# Editing a minibinder against a phage deoxynucleoside monophosphate kinase

The target is a deoxynucleoside monophosphate kinase from unclassified Caudoviricetes.

Target sequence: MKRLPNIALLARTRAGKDTFFKIAEELGYHVRRVAYGDTMKRMFHNDFPMIPSVPKPIAHYQKYNFMREIDSEVFVRPTIADVLLHKNTLAQYGLNVPAYIFTDVRQLNEHQACEQLGCVFVRIEADESVRAERMREAGEEVNEKILNAPTERAVDVLRADYVITNNGDSKLFEQQVKNLLQKLEVTN

Starting binder: MTEKERKRAEFLREMALFVSVFLRRHYPLDDVDIDVVYLDEETISFSTTKATVIVDSDGNFLKFIKN

Folding the sequences together gives this model.
């Protein structure tokens, strides 16, 4: 069985993080998606069960995120604990452990936690105009403040091991992902 | 109670719940009584003996102070 290392994706919004994960899955690699943002949303709805997840409570999530100012590790700690629990449980039962693919690394402490898990860092680049069109196609309002938010720019300064581009042709992106994943394959 | 007063009361109650959740994660064994004070028209302080959280009138975080 061909295995991947853990992978952490560094990308601005709509650059192709979910598509990267889908391609890895479709190529038959044993992978599991991990997102710090999913931990935040789960914790929010546990704390505020009266607020529905549909429609998406964007304003509430934004306010909940300031908990990082009180405890910078508040979402990192449980995310890593869940990964380690999942890994150790599978290993205890003799089951195959997936490669974990972190899809939303945006901050230095998130990056550092992924380094400690042995992640290979892959940056996905896409031009602002391409990302704006993808937001529009998804029915999202496009504005310059969203595209250039400080959290978007923070990703650019994080160290990457590899860079791939996703500027339009999905077959070219898929081939880049395939070639990269084949390069990263770990032999026993 | 006017509609403006009702909306303000609802805002304060929701923010007190947010602040209580945040502070209980830091101080899980303490009783958390939250003292709510308007510092000015657009700035609200939510305080316990252990900490103060300051927000604007839209509920955006401004400052955290460990007492």
């Amino acid at each position: 069985m061909k295995r991947l290392p853990n992978i952490a994706l560094l990308a601005r919004t709509r650059a192709g993080k979910d598509t990267f994960f889908k391609i890895a899955e479709e190529l038959g690699y044993h992978v599991r998606r991990v997102a710090y943002g999913d931990t935040m949303k789960r914790m929010f709805h546990n704390d505020f069960p009266m607020i529905p997840s549909v429609p998406k409570p964007i304003a509430h999530y934004q306010k909940y995120n300031f908990m990082r100012e009180i405890d910078s590790e508040v979402f990192v700690r449980p995310t890593i604990a869940d990964v380690l629990l999942h890994k150790n449980t599978l290993a205890q039962y003799g089951l195959n452990v997936p490669a974990y693919i972190f899809t939303d690394v945006r901050q230095l402490n998130e990056h550092q936690a992924c380094e400690q898990l042995g992640c290979v860092f892959v940056r996905i680049e896409a031009d602002e105009s391409v990302r704006a069109e993808r937001m529009r196609e998804a029915g999202e309002e496009v504005n310059e403040k969203i595209l250039n938010a400080p959290t978007e720019r923070a990703v650019d300064v994080l160290r990457a091991d590899y860079v791939i581009t996703n500027n339009g042709d999905s077959k070219l992106f898929e081939q880049q992902v395939k070639n990269l994943l084949q390069k990263l394959e770990v032999t026993n | 109670m006017t509609e403006k007063e009702r909306k303000r009361a609802e805002f304060l109650r929701e923010m007190a719940l947010f602040v209580s959740v945040f502070l209980r994660r830091h101080y899980p064994l303490d009783d958390v009584d939250i003292d709510v004070v308007y510092l000015d028209e657009e700035t609200i302080s939510f305080s316990t003996t252990k900490a103060t959280v300051i927000v604007d009138s839209d509920g955006n975080f401004l400052k955290f102070i460990k007492n």

All structures and binding outcomes here are a model's predictions, not laboratory measurements.

## 1. What does I34S do in a binder loop?

I34S lowers computed binding, so the starting design stays. The isoleucine has no stable contact with the target, yet with serine the model cannot place the binder reliably. The contacts don't explain this loss.

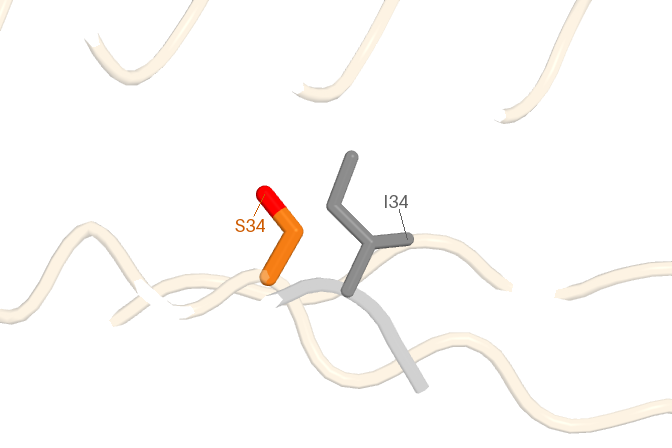
I34S overlaid on the earlier pose, with the old side chain gray, the new one orange and no target residue (blue in other close-ups) near enough to draw. These views use one predicted model apiece and draw its polar contacts as dashes; the discussion ignores those that don't recur across predictions.

## 2. How does F18Y fare on the first helix?

F18Y is predicted to boost binding and gives the best design so far. The binder's F18 nestles among target F44, F48, H60, K63 and Y64. Tyrosine keeps all but Y64 and adds a hydrogen bond to H60, while the binder's E14 gains a salt bridge to target K63. Adding polar links while keeping an aromatic ring probably helps in this pose.

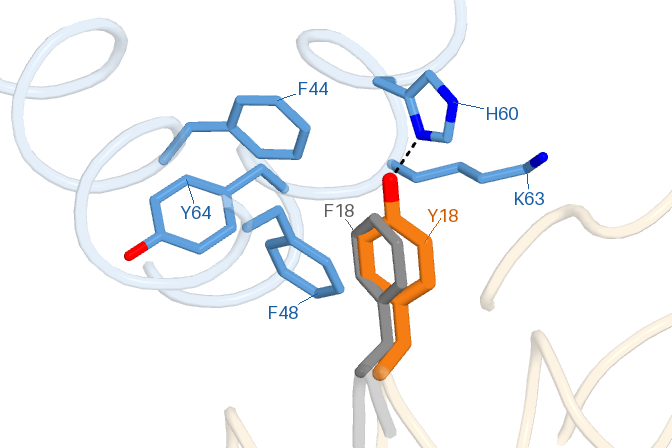
F18Y beside target F44, F48, H60, K63 and Y64.

## 3. What happens with L17A/F22Y/F61Y?

With L17A/F22Y/F61Y, computed binding falls sharply, and the edits are dropped. Beforehand, binder L17 grazes target F48, binder F22 lies against target Y64, F66, M67 and I70, and binder F61 meets target K63 and F66. Afterward no reliable pose emerges, and this design alone cannot apportion the blame.

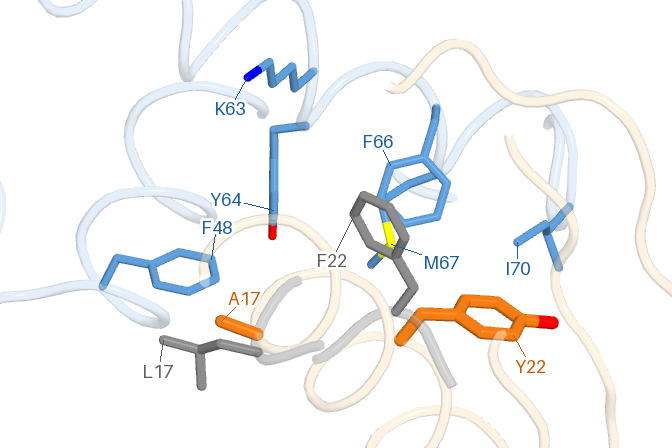
F22Y and L17A with target F48, Y64, F66, M67 and I70.

## 4. What does F61Y do alone?

The calculation strongly disfavors F61Y. Phenylalanine on the binder's fourth strand rests against target K63 and F66, and adding a hydroxyl is enough to leave the binder's placement uncertain. The site may need a ring of just this size and nonpolar character.

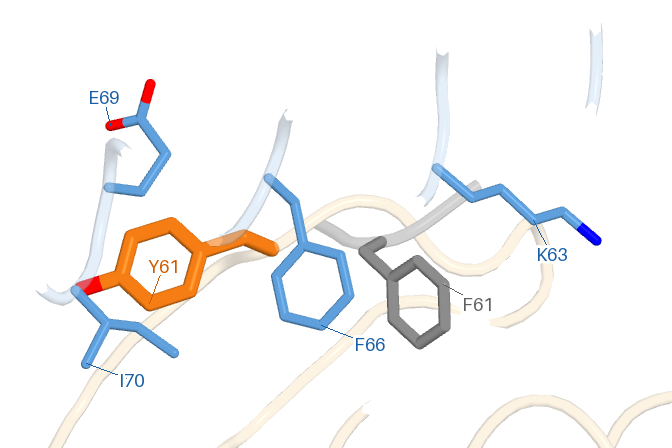
F61Y near target K63, F66, E69 and I70.

## 5. And F22Y alone?

F22Y also makes the design far less likely to bind, by the model. The original ring sits on a largely hydrophobic patch of target Y64, F66, M67 and I70, while the tyrosine version finds no dependable fit. Burying a hydroxyl without a partner is costly, which could be the trouble here.

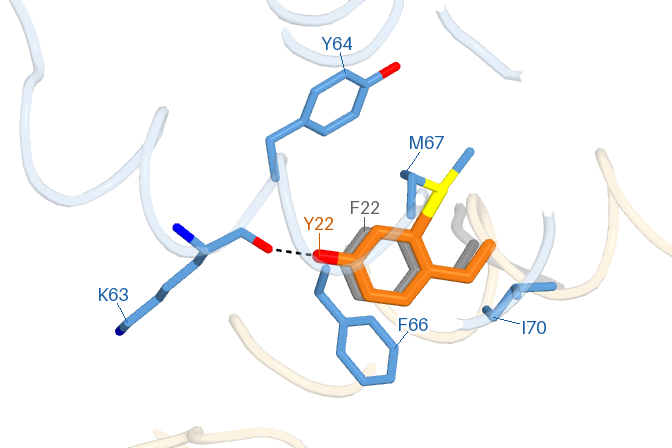
F22Y among target K63, Y64, F66, M67 and I70.

## 6. Where does L17V/F61W/L62R lead?

L17V/F61W/L62R is predicted to diminish binding greatly. It enlarges the binder ring that meets target K63 and F66, and replaces two leucines that brush target F48 and F66, respectively. The resulting complex is too uncertain to separate the effects of shape, bulk and charge.

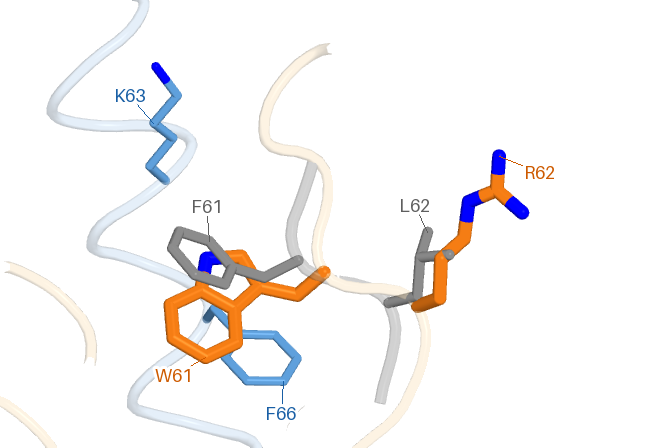
F61W and L62R overlaid on the earlier pose, with target K63 and F66.

## 7. Does the binder's K63R matter?

Computed binding drops steeply with K63R. The binder's lysine only skims target F66, and arginine keeps its positive charge, yet the model no longer settles on a pose. So light a contact does not account for the result.

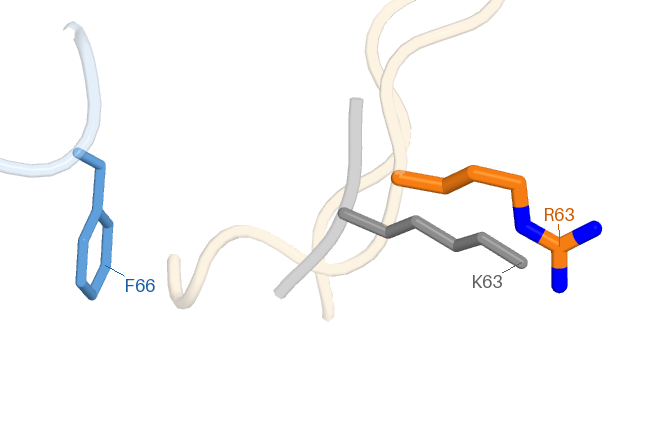
The binder's K63R next to target F66.

## 8. How does the model respond to V21L?

V21L is heavily disfavored by the calculation. The binder's valine fits against target D47 and F48, whereas leucine yields no trustworthy arrangement. Both are hydrophobic, so leucine's longer reach may crowd this spot.

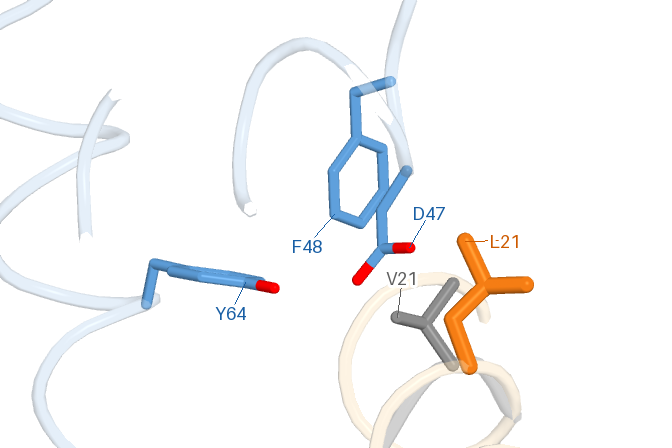
V21L with target D47, F48 and Y64.

## 9. What about L17V by itself?

L17V sends computed binding far down and leaves the pose unresolved. The binder's leucine makes only glancing contact with target F48, which explains little. Valine branches close to the backbone and suits helices less well, a possible contributor.

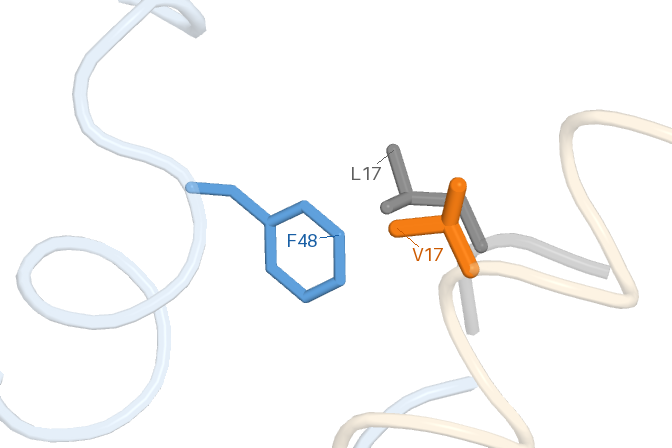
L17V beside target F48.

## 10. What changes with R25K?

R25K makes the design less likely to bind, by the model. The binder's arginine forms a salt bridge with target D47 and leans on M43 and M67. Lysine keeps the bridge and M67 but loses M43, suggesting that arginine's longer, broader side chain supplies useful packing as well as charge.

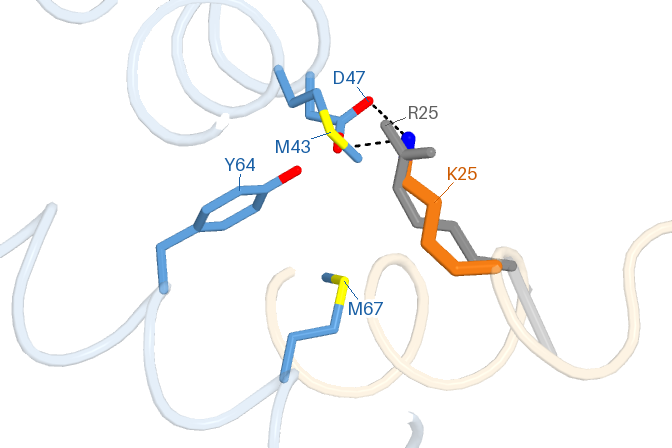
R25K with target M43, D47, Y64 and M67.

## 11. How does F61W do on its own?

F61W is predicted to weaken binding severely. Phenylalanine's contacts with target K63 and F66 give way to an ill-defined complex. As with tyrosine, being aromatic is not enough, and the larger ring may simply not fit.

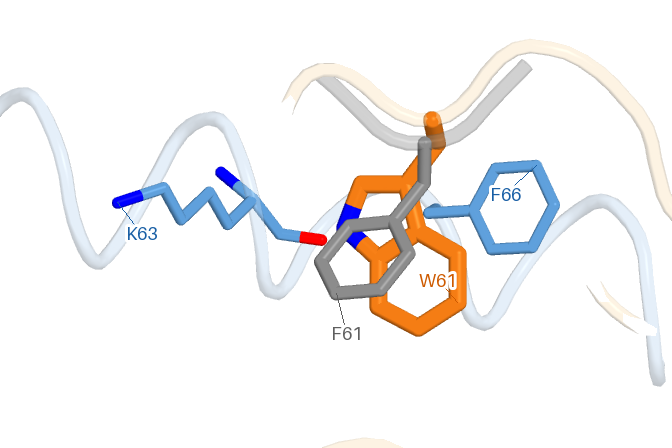
F61W overlaid on the earlier pose, with target K63 and F66.

## 12. What comes of Y18H/R25H/F61W?

The calculation strongly disfavors Y18H/R25H/F61W and offers no reliable pose. Histidines replace both the binder tyrosine that hydrogen bonds to target H60 and the arginine that pairs with target D47. Since F61W alone causes a large predicted loss, their own effects remain unknown.

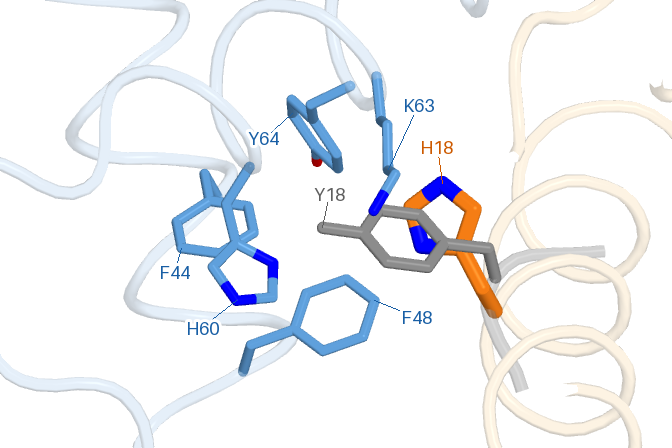
Y18H overlaid on the earlier pose, with target F44, F48, H60, K63 and Y64.

## 13. What does a negative charge from F61D do?

With F61D, the design is far less likely to bind, by the model. Aspartate could in principle pair with target K63, but no credible complex appears. It also removes the ring that meets target F66, again suggesting a need for phenylalanine's shape and nonpolar surface.

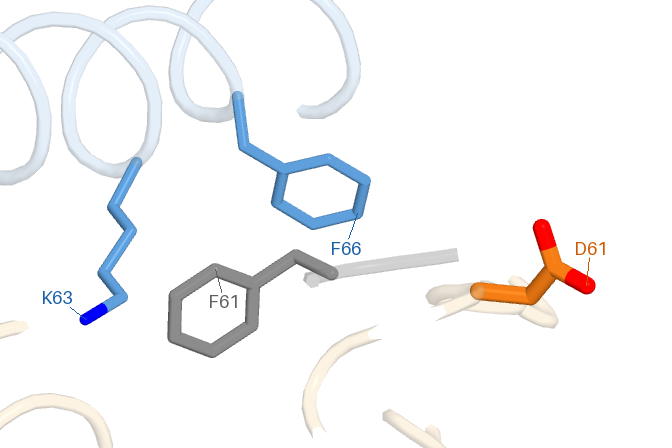
F61D overlaid on the earlier pose, with target K63 and F66.

## 14. How does F64M play out?

F64M cuts computed binding sharply, so the best design so far still carries only F18Y. The binder's F64 contacts target F66 and I70, and with methionine the docking becomes uncertain. A flexible chain may be a poor substitute for a flat, rigid ring here.

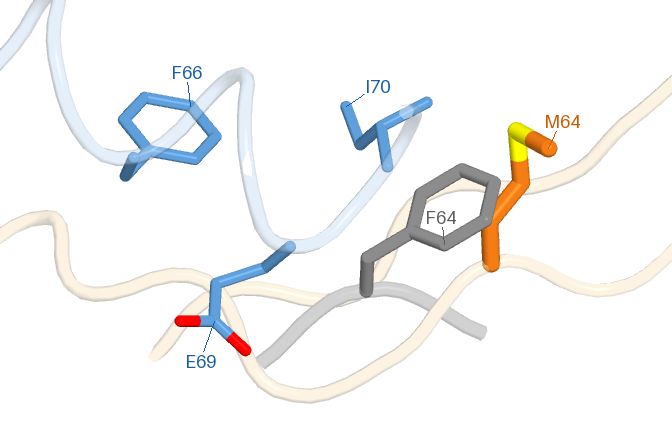
F64M near target F66, E69 and I70.

## 15. What does V53F do on the third strand?

V53F is favored by the calculation and joins F18Y in the best design so far. The binder's valine reaches only target F66, while phenylalanine touches both F66 and I70. Covering more of this hydrophobic surface is the likely benefit.

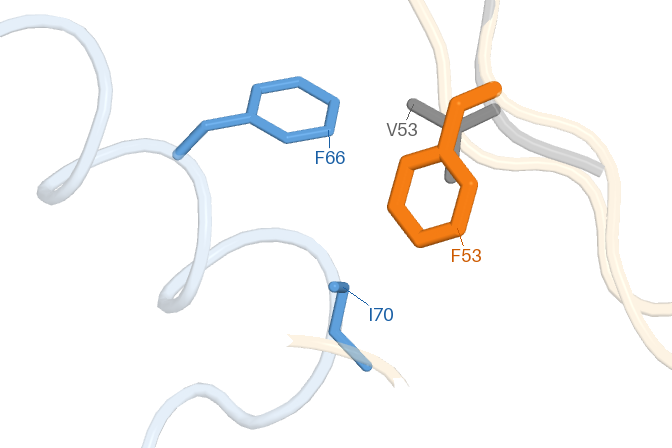
V53F with target F66 and I70.

## 16. What is the effect of Y18F/Y27I/I34S?

Computed binding goes up with Y18F/Y27I/I34S, and all three edits are kept. Binder position 18 gives up its hydrogen bonds to target H60 but rests against it, along with F44, F48, K63 and Y64. The binder's I27 reaches target I70, where Y27 had no lasting contact, and position 34 still has none.

The pose also shifts. Binder F11 and E14 now lie against target K63, and binder M15 against target F66. Meanwhile, binder F22, R25 and H26 lose their contacts with target F66, M67 and I70, respectively.

Y27I is a tempting explanation, but it is never tested alone. Earlier, I34S was disfavored and tyrosine beat phenylalanine at position 18, so those effects may depend on context or be outweighed here.

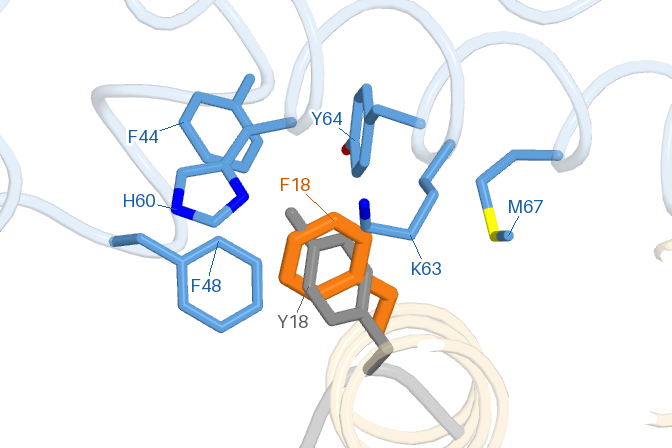
Y18F among target F44, F48, H60, K63, Y64 and M67.

## 17. How does V21I/F22V/L23F compare?

V21I/F22V/L23F is predicted to diminish binding greatly and is discarded. Before the edits, binder V21 meets target D47 and F48, binder F22 covers target Y64, M67, I70 and V74, and binder L23 brushes target I70. Afterward the model finds no convincing placement. Losing the F22 ring is a plausible cause, but either enlarged neighbor could contribute.

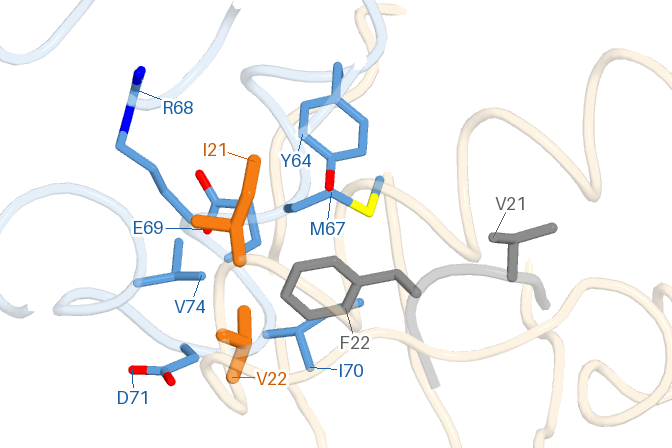
F22V and V21I overlaid on the earlier pose, with target residues including Y64, M67, I70 and V74.

## What does this target want from a binder?

The best overall is design 16, which differs from the start by Y27I/I34S/V53F. The model rates it far more likely to bind than the starting design and is confident of its interface.

Final sequence: MTEKERKRAEFLREMALFVSVFLRRHIPLDDVDSDVVYLDEETISFSTTKATFIVDSDGNFLKFIKN

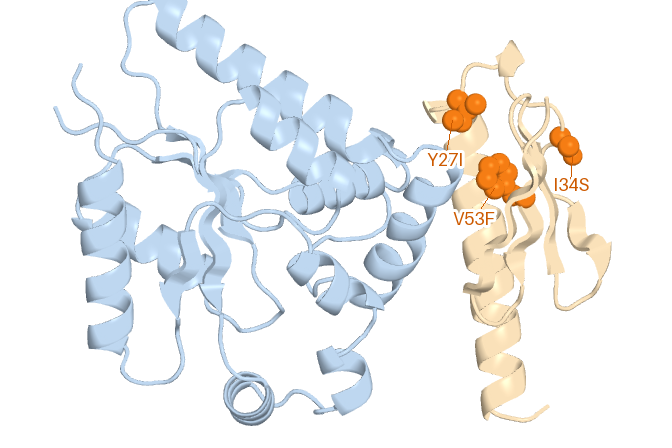
The final complex, with the target pale blue, the binder pale orange and the side chains that differ from the start as orange spheres.

The predictions favor a mostly hydrophobic face built around the binder's first helix. Position 18 suits phenylalanine or tyrosine against target F44, F48, H60 and K63. Position 22 suits phenylalanine against target Y64, M67, I70 and V74, and position 21 a compact valine beside target D47 and F48. Polar links flank this core: binder E14 pairs with target K63, while binder R25, preferred over lysine, and H26 engage target D47.

Beyond the helix, the predictions favor nonpolar cover for target I70, supplied by binder I27, F46 and F53, and phenylalanine at binder position 61 against target F66 and E69.

In the binder, they disfavor a hydroxyl on F22 or F61, tryptophan or aspartate at 61, leucine at 21 and methionine at 64. Even L17V and K63R, conservative edits at lightly contacting positions, bring large predicted losses, so a sparse contact is no guarantee that a position is free to change.